Reshaping an antibody Fv against a PTS EIIA domain

Our target is the PTS EIIA type-2 domain of the Haemophilus influenzae multiphosphoryl transfer protein: LELSESNIHLNANAIDKQQAIEMAVSALVQAGNVENGYLQGMLARELQTSTFLGNGIAIPHGTLDTRLMVKKTGVQVFQFPQGIEWGEGNIAYVVIGIAARSDEHLSLLRQLTHVLSDEDTAAKLAKITDVAEFCAILMGE

Our starting binder is an antibody Fv: VH: QITLKESGPTLVKPTQTLTLTCTVSGFKEMFLEVNWIRQPPGKALEWLGVILADYDKYYNAAFMSRLTITKDNSKNQVVLTMNNMDPVDTATYYCARNDLDAPIDAFAYWGQGTLVTVSS VL: DIQMTQSPSSLSASVGDRVTITCKASQDIEDELAWYQQKPGKAPKLLIYDASTRLTGVPDRFSGSGYGTDFTFTISSLQPEDIATYFCQQDYKVPFTFGQGTKLEIK

Predicted complex (target, then binder):
């Protein structure tokens, strides 16, 4: 996982899950990770099953079909301090939009879960105001 | 520490659907990833598929048409459904997973296994 | 799919002997190789991961080595309780695949 401060958006606002997903895809397109059509894939994937991971974290990503639109594997991270309803009573404070080529999804998810499964670490990410510190924690440093 | 246990029928008739449940205990249930693996008597282990923390799934292509893996985080359960069982599917079925805290991607945790016999 | 070819298929040795089992992958899997011990009627038990790293609690007589396609599992001094079948497994890419096993017996 390569991550820079430009991929991290602290103190963001969205009115709902759909807007949060739209913001994540827009950032993925601007960063060159995906083609423009990826939004419909991410929305469709969310309808299949929620991408809420746990510990206040959601990880929206595209369907298997739309992984063909992935130019380069990467993430765009949004911190929503006020929380976004992610379904079934789940509240996301960190939304990680994922674009992963074919087999890279499993490896990327495992890398993220090794870090984000720690409840204290996830809670810290929801409140951090320093982008460099946020980046270092998510990279497992 | 994480423990896994398989439960379900031990005898299934040909053409019937097998449903097995893996019950997982431990605080990291919400990041639940479970692999299903089977072992026919006297033969090598066969990986069937995995359901990941984000509910995405990968299936072994040899079983893909008959296989569904689902999970319910509120019950810490992962369910294997396998349609159209045949006597060649007689095997011990295991659920297994990696270690989330120590970054070990090999299967550090296994259930005890359940023998499923497919016979008229 | 990545095939794992394990040899020998069976092995008979005396207590105190050095035992060596090999595993060959059909393509480069780097160090993403695990070794398991399985006793009759029991689930596999992970011994070695990442080709050479012993899981905590595994006795020092068990070791692994290799990188790429050729891997070796060694028991430096065979003990009576080591009677089991041993399997390699790649965790490099799905579908994860296993060697066919080596049945180890004591003379």
């Amino acid at each position: 996982l390569e991550l820079s401060e430009s991929n991290i958006h602290l103190n963001a606002n969205a009115i709902d899950k759909q807007q949060a997903i739209e913001m994540a895809v827009s950032a993925l397109v601007q960063a060159g990770n995906v083609e423009n059509g990826y939004l419909q894939g991410m929305l469709a994937r969310e309808l299949q099953t929620s991408t809420f991971l746990g510990n206040g974290i959601a990880i929206p990503h595209g369907t298997l079909d739309t992984r063909l639109m992935v130019k380069k594997t990467g993430v765009q991270v949004f911190q929503f301090p006020q929380g976004i309803e992610w379904g079934e009573g789940n509240i996301a404070y960190v939304v990680i939009g994922i674009a992963a080529r074919s087999d890279e999804h499993l490896s990327l998810l495992r890398q993220l879960t090794h870090v984000l499964s720690d409840e204290d670490t996830a809670a810290k990410l929801a409140k951090i105001t320093d982008v460099a510190e946020f980046c270092a924690i998510l990279m497992g440093e | 520490q994480i423990t896994l246990k398989e439960s379900g029928p031990t005898l299934v008739k040909p053409t019937q659907t097998l449903t097995l449940t893996c019950t997982v205990s431990g605080f990291k249930e919400m990041f639940l990833e479970v692999n299903w693996i089977r072992q026919p008597p006297g033969k090598a282990l066969e990986w069937l598929g995995v359901i990941l923390a984000d509910y995405d799934k990968y299936y072994n292509a040899a079983f893909m048409s008959r296989l569904t893996i689902t999970k319910d985080n509120s019950k810490n359960q992962v369910v294997l459904t396998m349609n159209n069982m045949d006597p060649v599917d007689t095997a011990t079925y295991y659920c297994a997973r990696n270690d989330l805290d120590a970054p070990i991607d090999a299967f550090a945790y296994w259930g005890q296994g359940t023998l499923v016999t497919v016979s008229s | 799919d990545i095939q794992m070819t394990q040899s020998p298929s069976s092995l008979s040795a005396s207590v105190g002997d050095r035992v060596t089992i090999t595993c060959k992958a059909s393509q480069d899997i780097e160090d993403e190789l695990a070794w398991y011990q399985q006793k009759p009627g029991k689930a596999p038990k992970l011994l070695i991961y990442d080709a050479s790293t012993r899981l905590t609690g595994v006795p020092d007589r068990f070791s692994g080595s290799g990188y790429g396609t050729d891997f070796t599992f060694t028991i430096s001094s065979l003990q009576p309780e080591d009677i089991a079948t041993y399997f390699c497994q790649q965790d490099y890419k799905v579908p994860f695949t296993f060697g066919q096993g080596t049945k180890l017996e004591i003379k």

Every structure and outcome here is computed, and none comes from an experiment. Numbering runs sequentially along each chain. Binder residues carry VH or VL, and unlabelled residues belong to the target.

The site centers on a target helix from H105 to S117 and its neighboring loops. At one end, VH D54 and VH D56 hydrogen bond to H61 and H105, and VH D56 forms salt bridges with R45 and R67. VH F31 lies against a patch including L53, T113 and L116, while CDR-H3 runs along R110, T113 and H114. Each trial mutates the best design so far, which we call the template.

Trial 1, VH D101K, scores slightly above the starting design and becomes the template. The aspartate, in CDR-H3, has no lasting contact, and the lysine only grazes H114. Reversing the charge may suit a helix end bearing D118 and E119, though no salt bridge appears to confirm that.

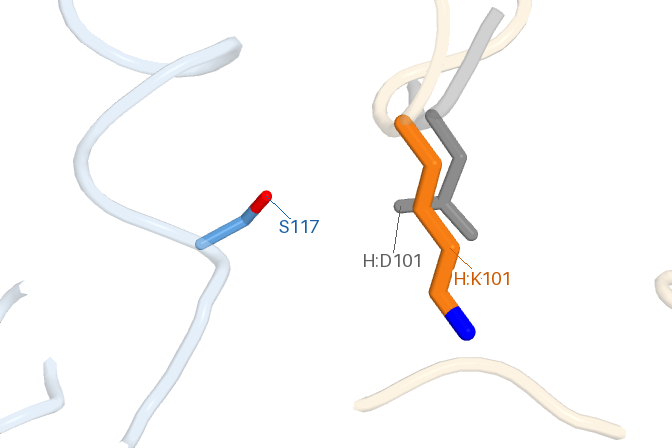
VH D101K near S117, with the old side chain gray, the new one orange and target residues blue. The close-ups each come from a single predicted structure, whose polar contacts are dashed; some don't hold up in repeat predictions, and the text doesn't count them.

Trial 2, VH L100H/P103K, scores above the template, and we keep both mutations. The histidine preserves the leucine's packing against T113 and hydrogen bonds to it, giving up a backbone bond to H114. The lysine rests against H114, which the proline only brushes. Meanwhile, R110 switches its salt bridge from VH E33 to VH D105 and bonds to the backbone of VL D91. Polar side chains plausibly suit this polar helix face, but we cannot divide the credit.

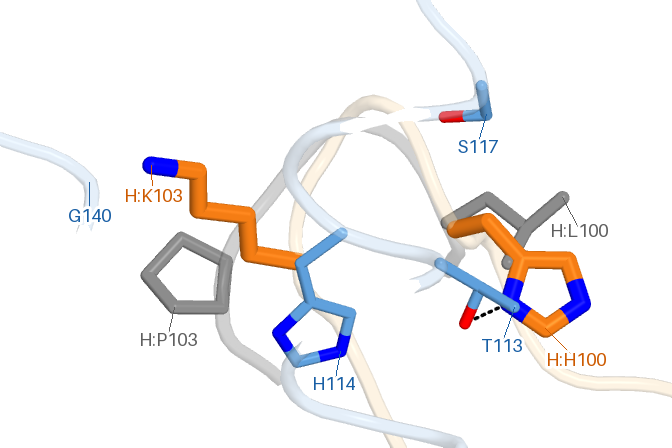
VH L100H/P103K with T113, H114, S117 and G140.

In trial 3, VH D105V scores below the template. Valine still lies against R110, but cannot reproduce the aspartate's salt bridge to it or its hydrogen bond to H114. VH H100 also lets go of T113. VH E33 regains its bridge to R110, apparently without making up the loss, so the aspartate stays.

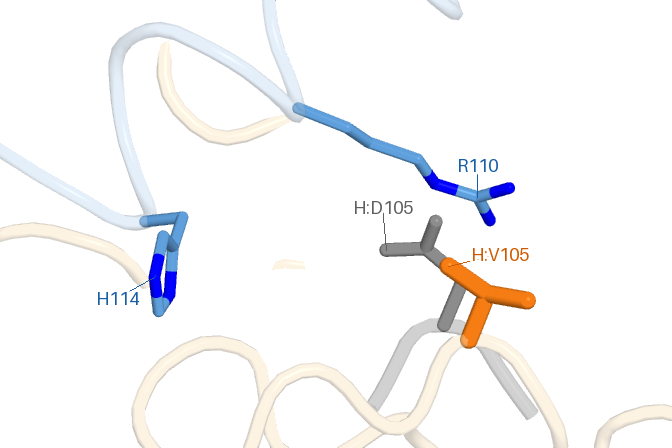
VH D105V with R110 and H114.

Trial 4 combines VH Y58L/K101Q/K103N and scores below the template, which stands. In CDR-H2, leucine packs against L106, where tyrosine makes only glancing contacts. In CDR-H3, glutamine loosens the lysine's contact with S117, while asparagine stays against H114. Removing two positive charges may matter, as may the packing lost by VH F31 and VH D54.

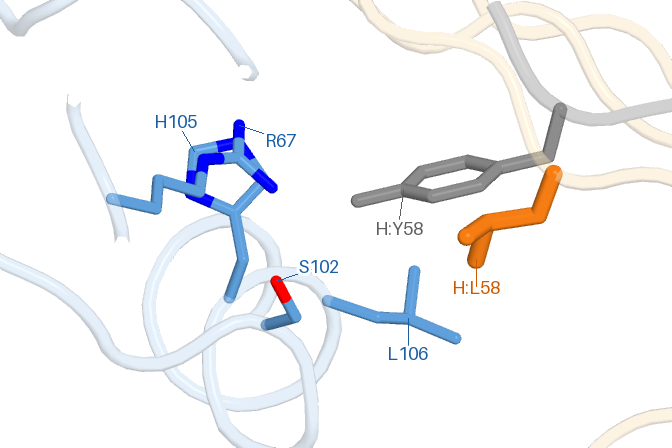
VH Y58L with R67, S102, H105 and L106.

With VH A53V/A102N, trial 5 scores about level with the template and is set aside. The larger valine turns a faint CDR-H2 contact with L53 into packing against L53 and T113. Neither residue at VH 102 holds a contact. The added packing brings no evident gain in this pairing.

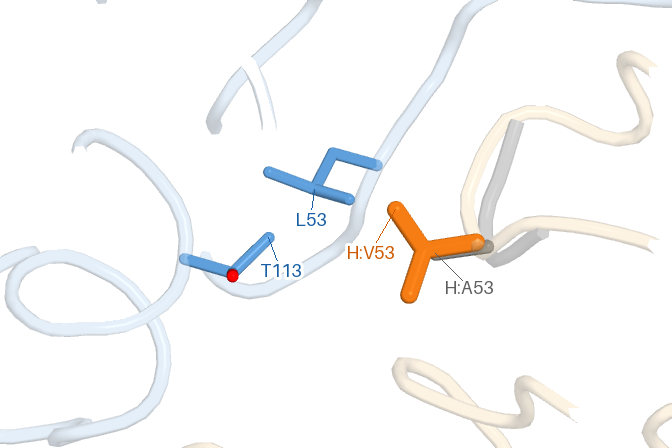
VH A53V with L53 and T113.

Trial 6 joins VH E29S/A53V with VL E32Y and scores above the template, so all three carry forward. Valine now reaches L109 as well as L53 and T113, a largely nonpolar patch that alanine hardly meets. VH K101 gains a backbone hydrogen bond to S117 and a salt bridge with D118. VH 29 and VL 32 have no steady contacts before or after, but removing their negative charges might help indirectly. Given trial 5, we cannot credit valine alone.

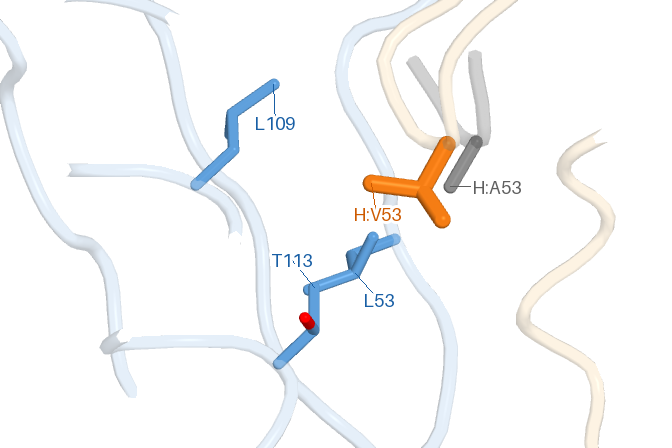
VH A53V with L53, L109 and T113.

Trial 7, VH Y55G/K103R, scores about the same as the template and is not adopted. Glycine gives up the tyrosine's packing against T49 and just skims R45. Arginine lies against H114 as lysine does. Either the ring is dispensable, or hydrogen bonds gained elsewhere offset its loss.

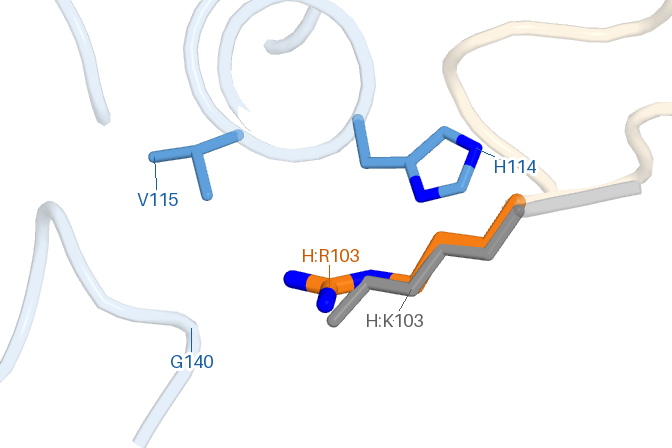
VH K103R with H114, V115 and G140.

In trial 8, VH H100Y/A106G scores below the template, and we drop it. Tyrosine still packs against T113 but lacks the histidine's hydrogen bond, and neighboring VH K101 loses its bonds to S117 and D118. VH 106 has no stable contact either way. The bulkier ring may displace the loop, or the glycine may loosen it.

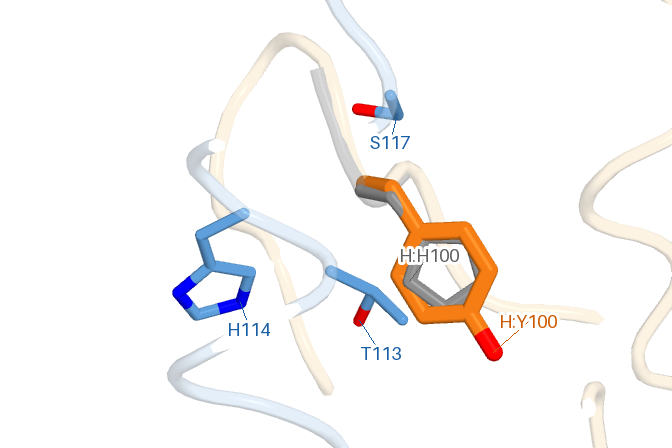
VH H100Y with T113, H114 and S117.

Trial 9 brings VH Y58D/N98I/K103R and scores roughly even, leaving the template unchanged. Aspartate keeps the tyrosine's hydrogen bond to H105 without its packing. Isoleucine adds a contact with R110, and arginine reaches beyond H114 to bond with the backbone of G140. These gains may be cancelled in CDR-H2, where VH V53 leaves L109 and VH D54 loses its bond to H105.

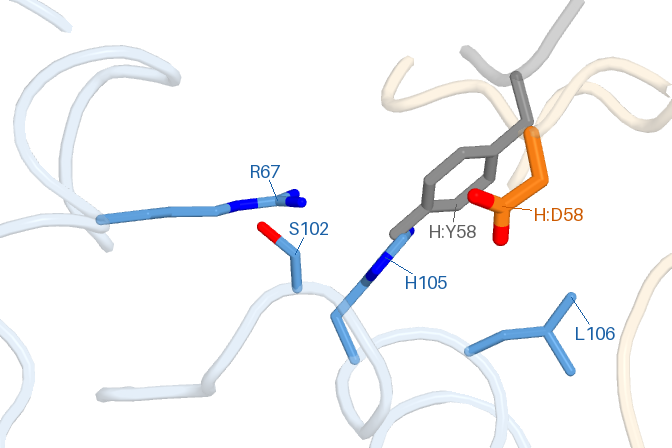
VH Y58D with R67, S102, H105 and L106.

Trial 10, VH H100L/K103R, scores below the template and is discarded. Leucine packs against T113 and S117, but its side chain cannot hydrogen bond, and VH K101 again loses its backbone bond to S117. Arginine keeps the contact with H114. Since that arginine appears in two level trials, losing the histidine is the likelier cause.

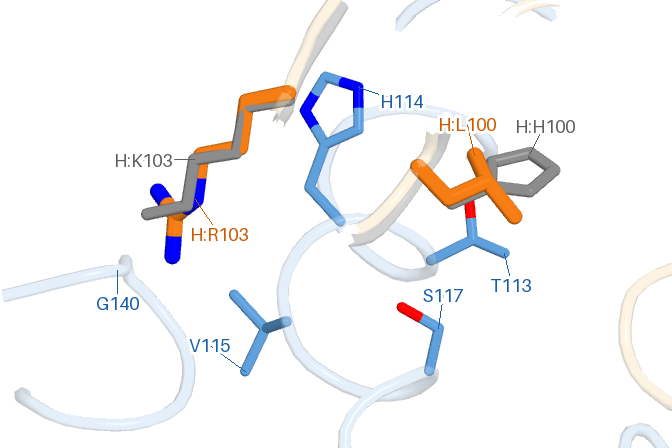
VH H100L/K103R with T113, H114, V115, S117 and G140.

For trial 11, VH K28L/Y58L scores on a par with the template, which we retain. In CDR-H1, a faint contact with E119 disappears. At VH 58, hydrogen bonding and packing with H105 give way to a light touch on L106. A new salt bridge from VH K101 to E119 may compensate.

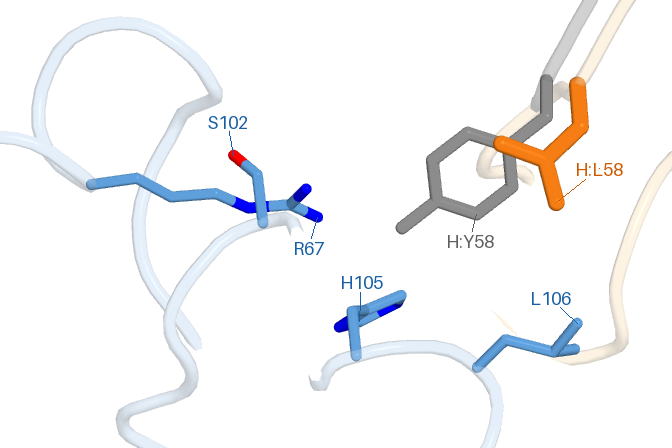
VH Y58L with R67, S102, H105 and L106.

In trial 12, VH M30G/Y55S scores above the template and replaces it. Glycine, like methionine, only grazes L53 and G54. Serine trades the tyrosine's packing against T49 for slight contacts with R45 and T49. The new interaction is at VH F31, whose backbone now hydrogen bonds to the backbone of L53. Smaller side chains may let the loops settle closer, though neither mutation is tested alone.

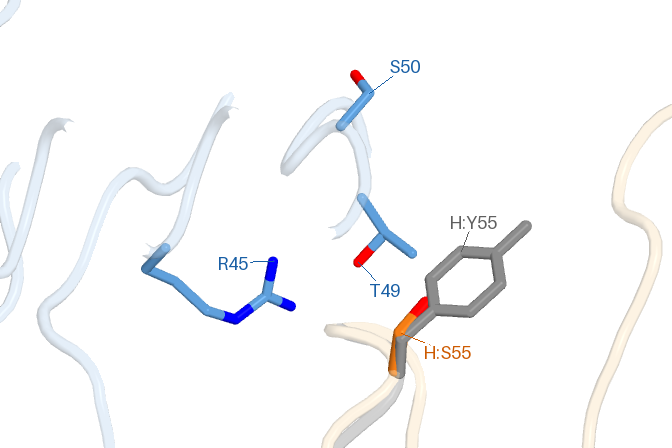
VH Y55S with R45, T49 and S50.

Trial 13, VH S55K/D105Y, scores below the template, so neither mutation stays. Lysine reaches farther than serine and bonds to the backbone of S50, but the backbone bond between VH F31 and L53 disappears. Tyrosine lies against R110 without the aspartate's salt bridge or its bond to H114. That echoes trial 3, although either mutation could contribute here.

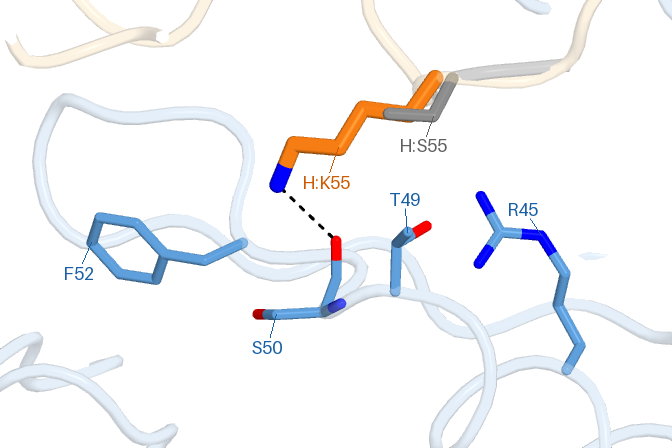
VH S55K with R45, T49, S50 and F52.

With VH H100Y/K103R, trial 14 scores slightly below the template and is not kept. Packing against T113 and H114 survives, but the hydrogen bond to T113 goes, and VH K101 loses its backbone bond to S117 and its contact with D118. Again, the histidine seems to help position its neighbor.

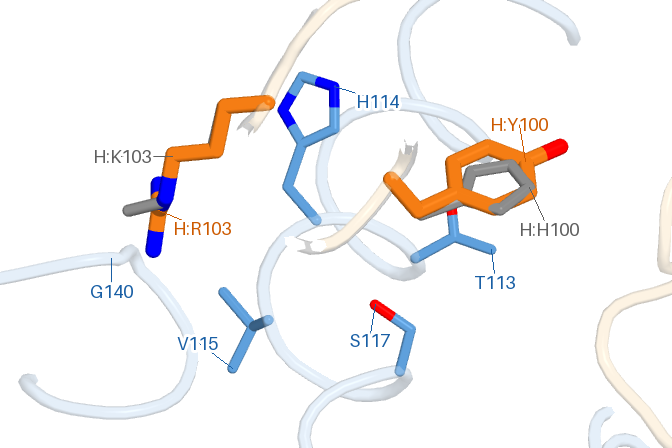
VH H100Y/K103R with T113, H114, V115, S117 and G140.

The best design overall comes from trial 12 and carries VH E29S/M30G/A53V/Y55S/L100H/D101K/P103K with VL E32Y. It scores far above the start, and its interface is predicted with confidence.

Here is its sequence: VH: QITLKESGPTLVKPTQTLTLTCTVSGFKSGFLEVNWIRQPPGKALEWLGVILVDSDKYYNAAFMSRLTITKDNSKNQVVLTMNNMDPVDTATYYCARNDHKAKIDAFAYWGQGTLVTVSS VL: DIQMTQSPSSLSASVGDRVTITCKASQDIEDYLAWYQQKPGKAPKLLIYDASTRLTGVPDRFSGSGYGTDFTFTISSLQPEDIATYFCQQDYKVPFTFGQGTKLEIK

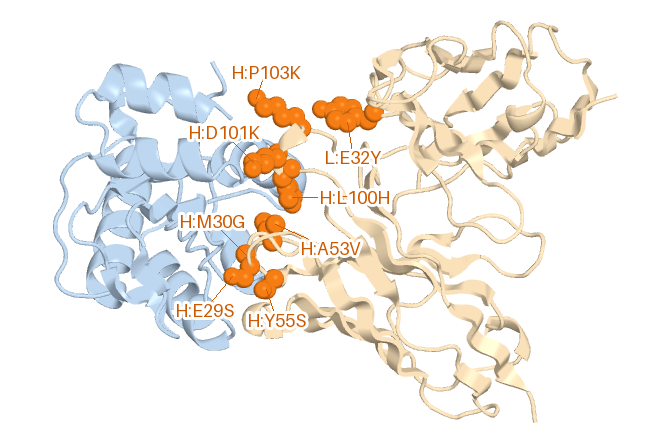
The whole final complex, with the target pale blue, the binder pale orange and side chains that differ from the start as orange spheres.

So what does this target want from a binder? The predictions favor acidic side chains facing its arginines and histidines: VH D54 and VH D56 at the cluster of R45, H61, R67 and H105, and VH D105 at R110 and H114. They favor hydrophobic packing around L53 and L109, supplied by VH F31, VH L52 and VH V53, with VL F96 against L106. Of these binder positions, only VH 53 and VH 105 are varied, so the case for the others rests on modelled contacts.

Along the helix, the predictions favor a histidine at VH 100 that both packs and hydrogen bonds with T113, a lysine at VH 101 near D118, and a long basic side chain at VH 103 against H114. Small residues at VH 30 and VH 55 are favored as a pair, while VH 58 appears more tolerant. They argue against replacing VH D105 or VH H100 with side chains that keep the packing but lose the polar bonds, since every such design scores below its template.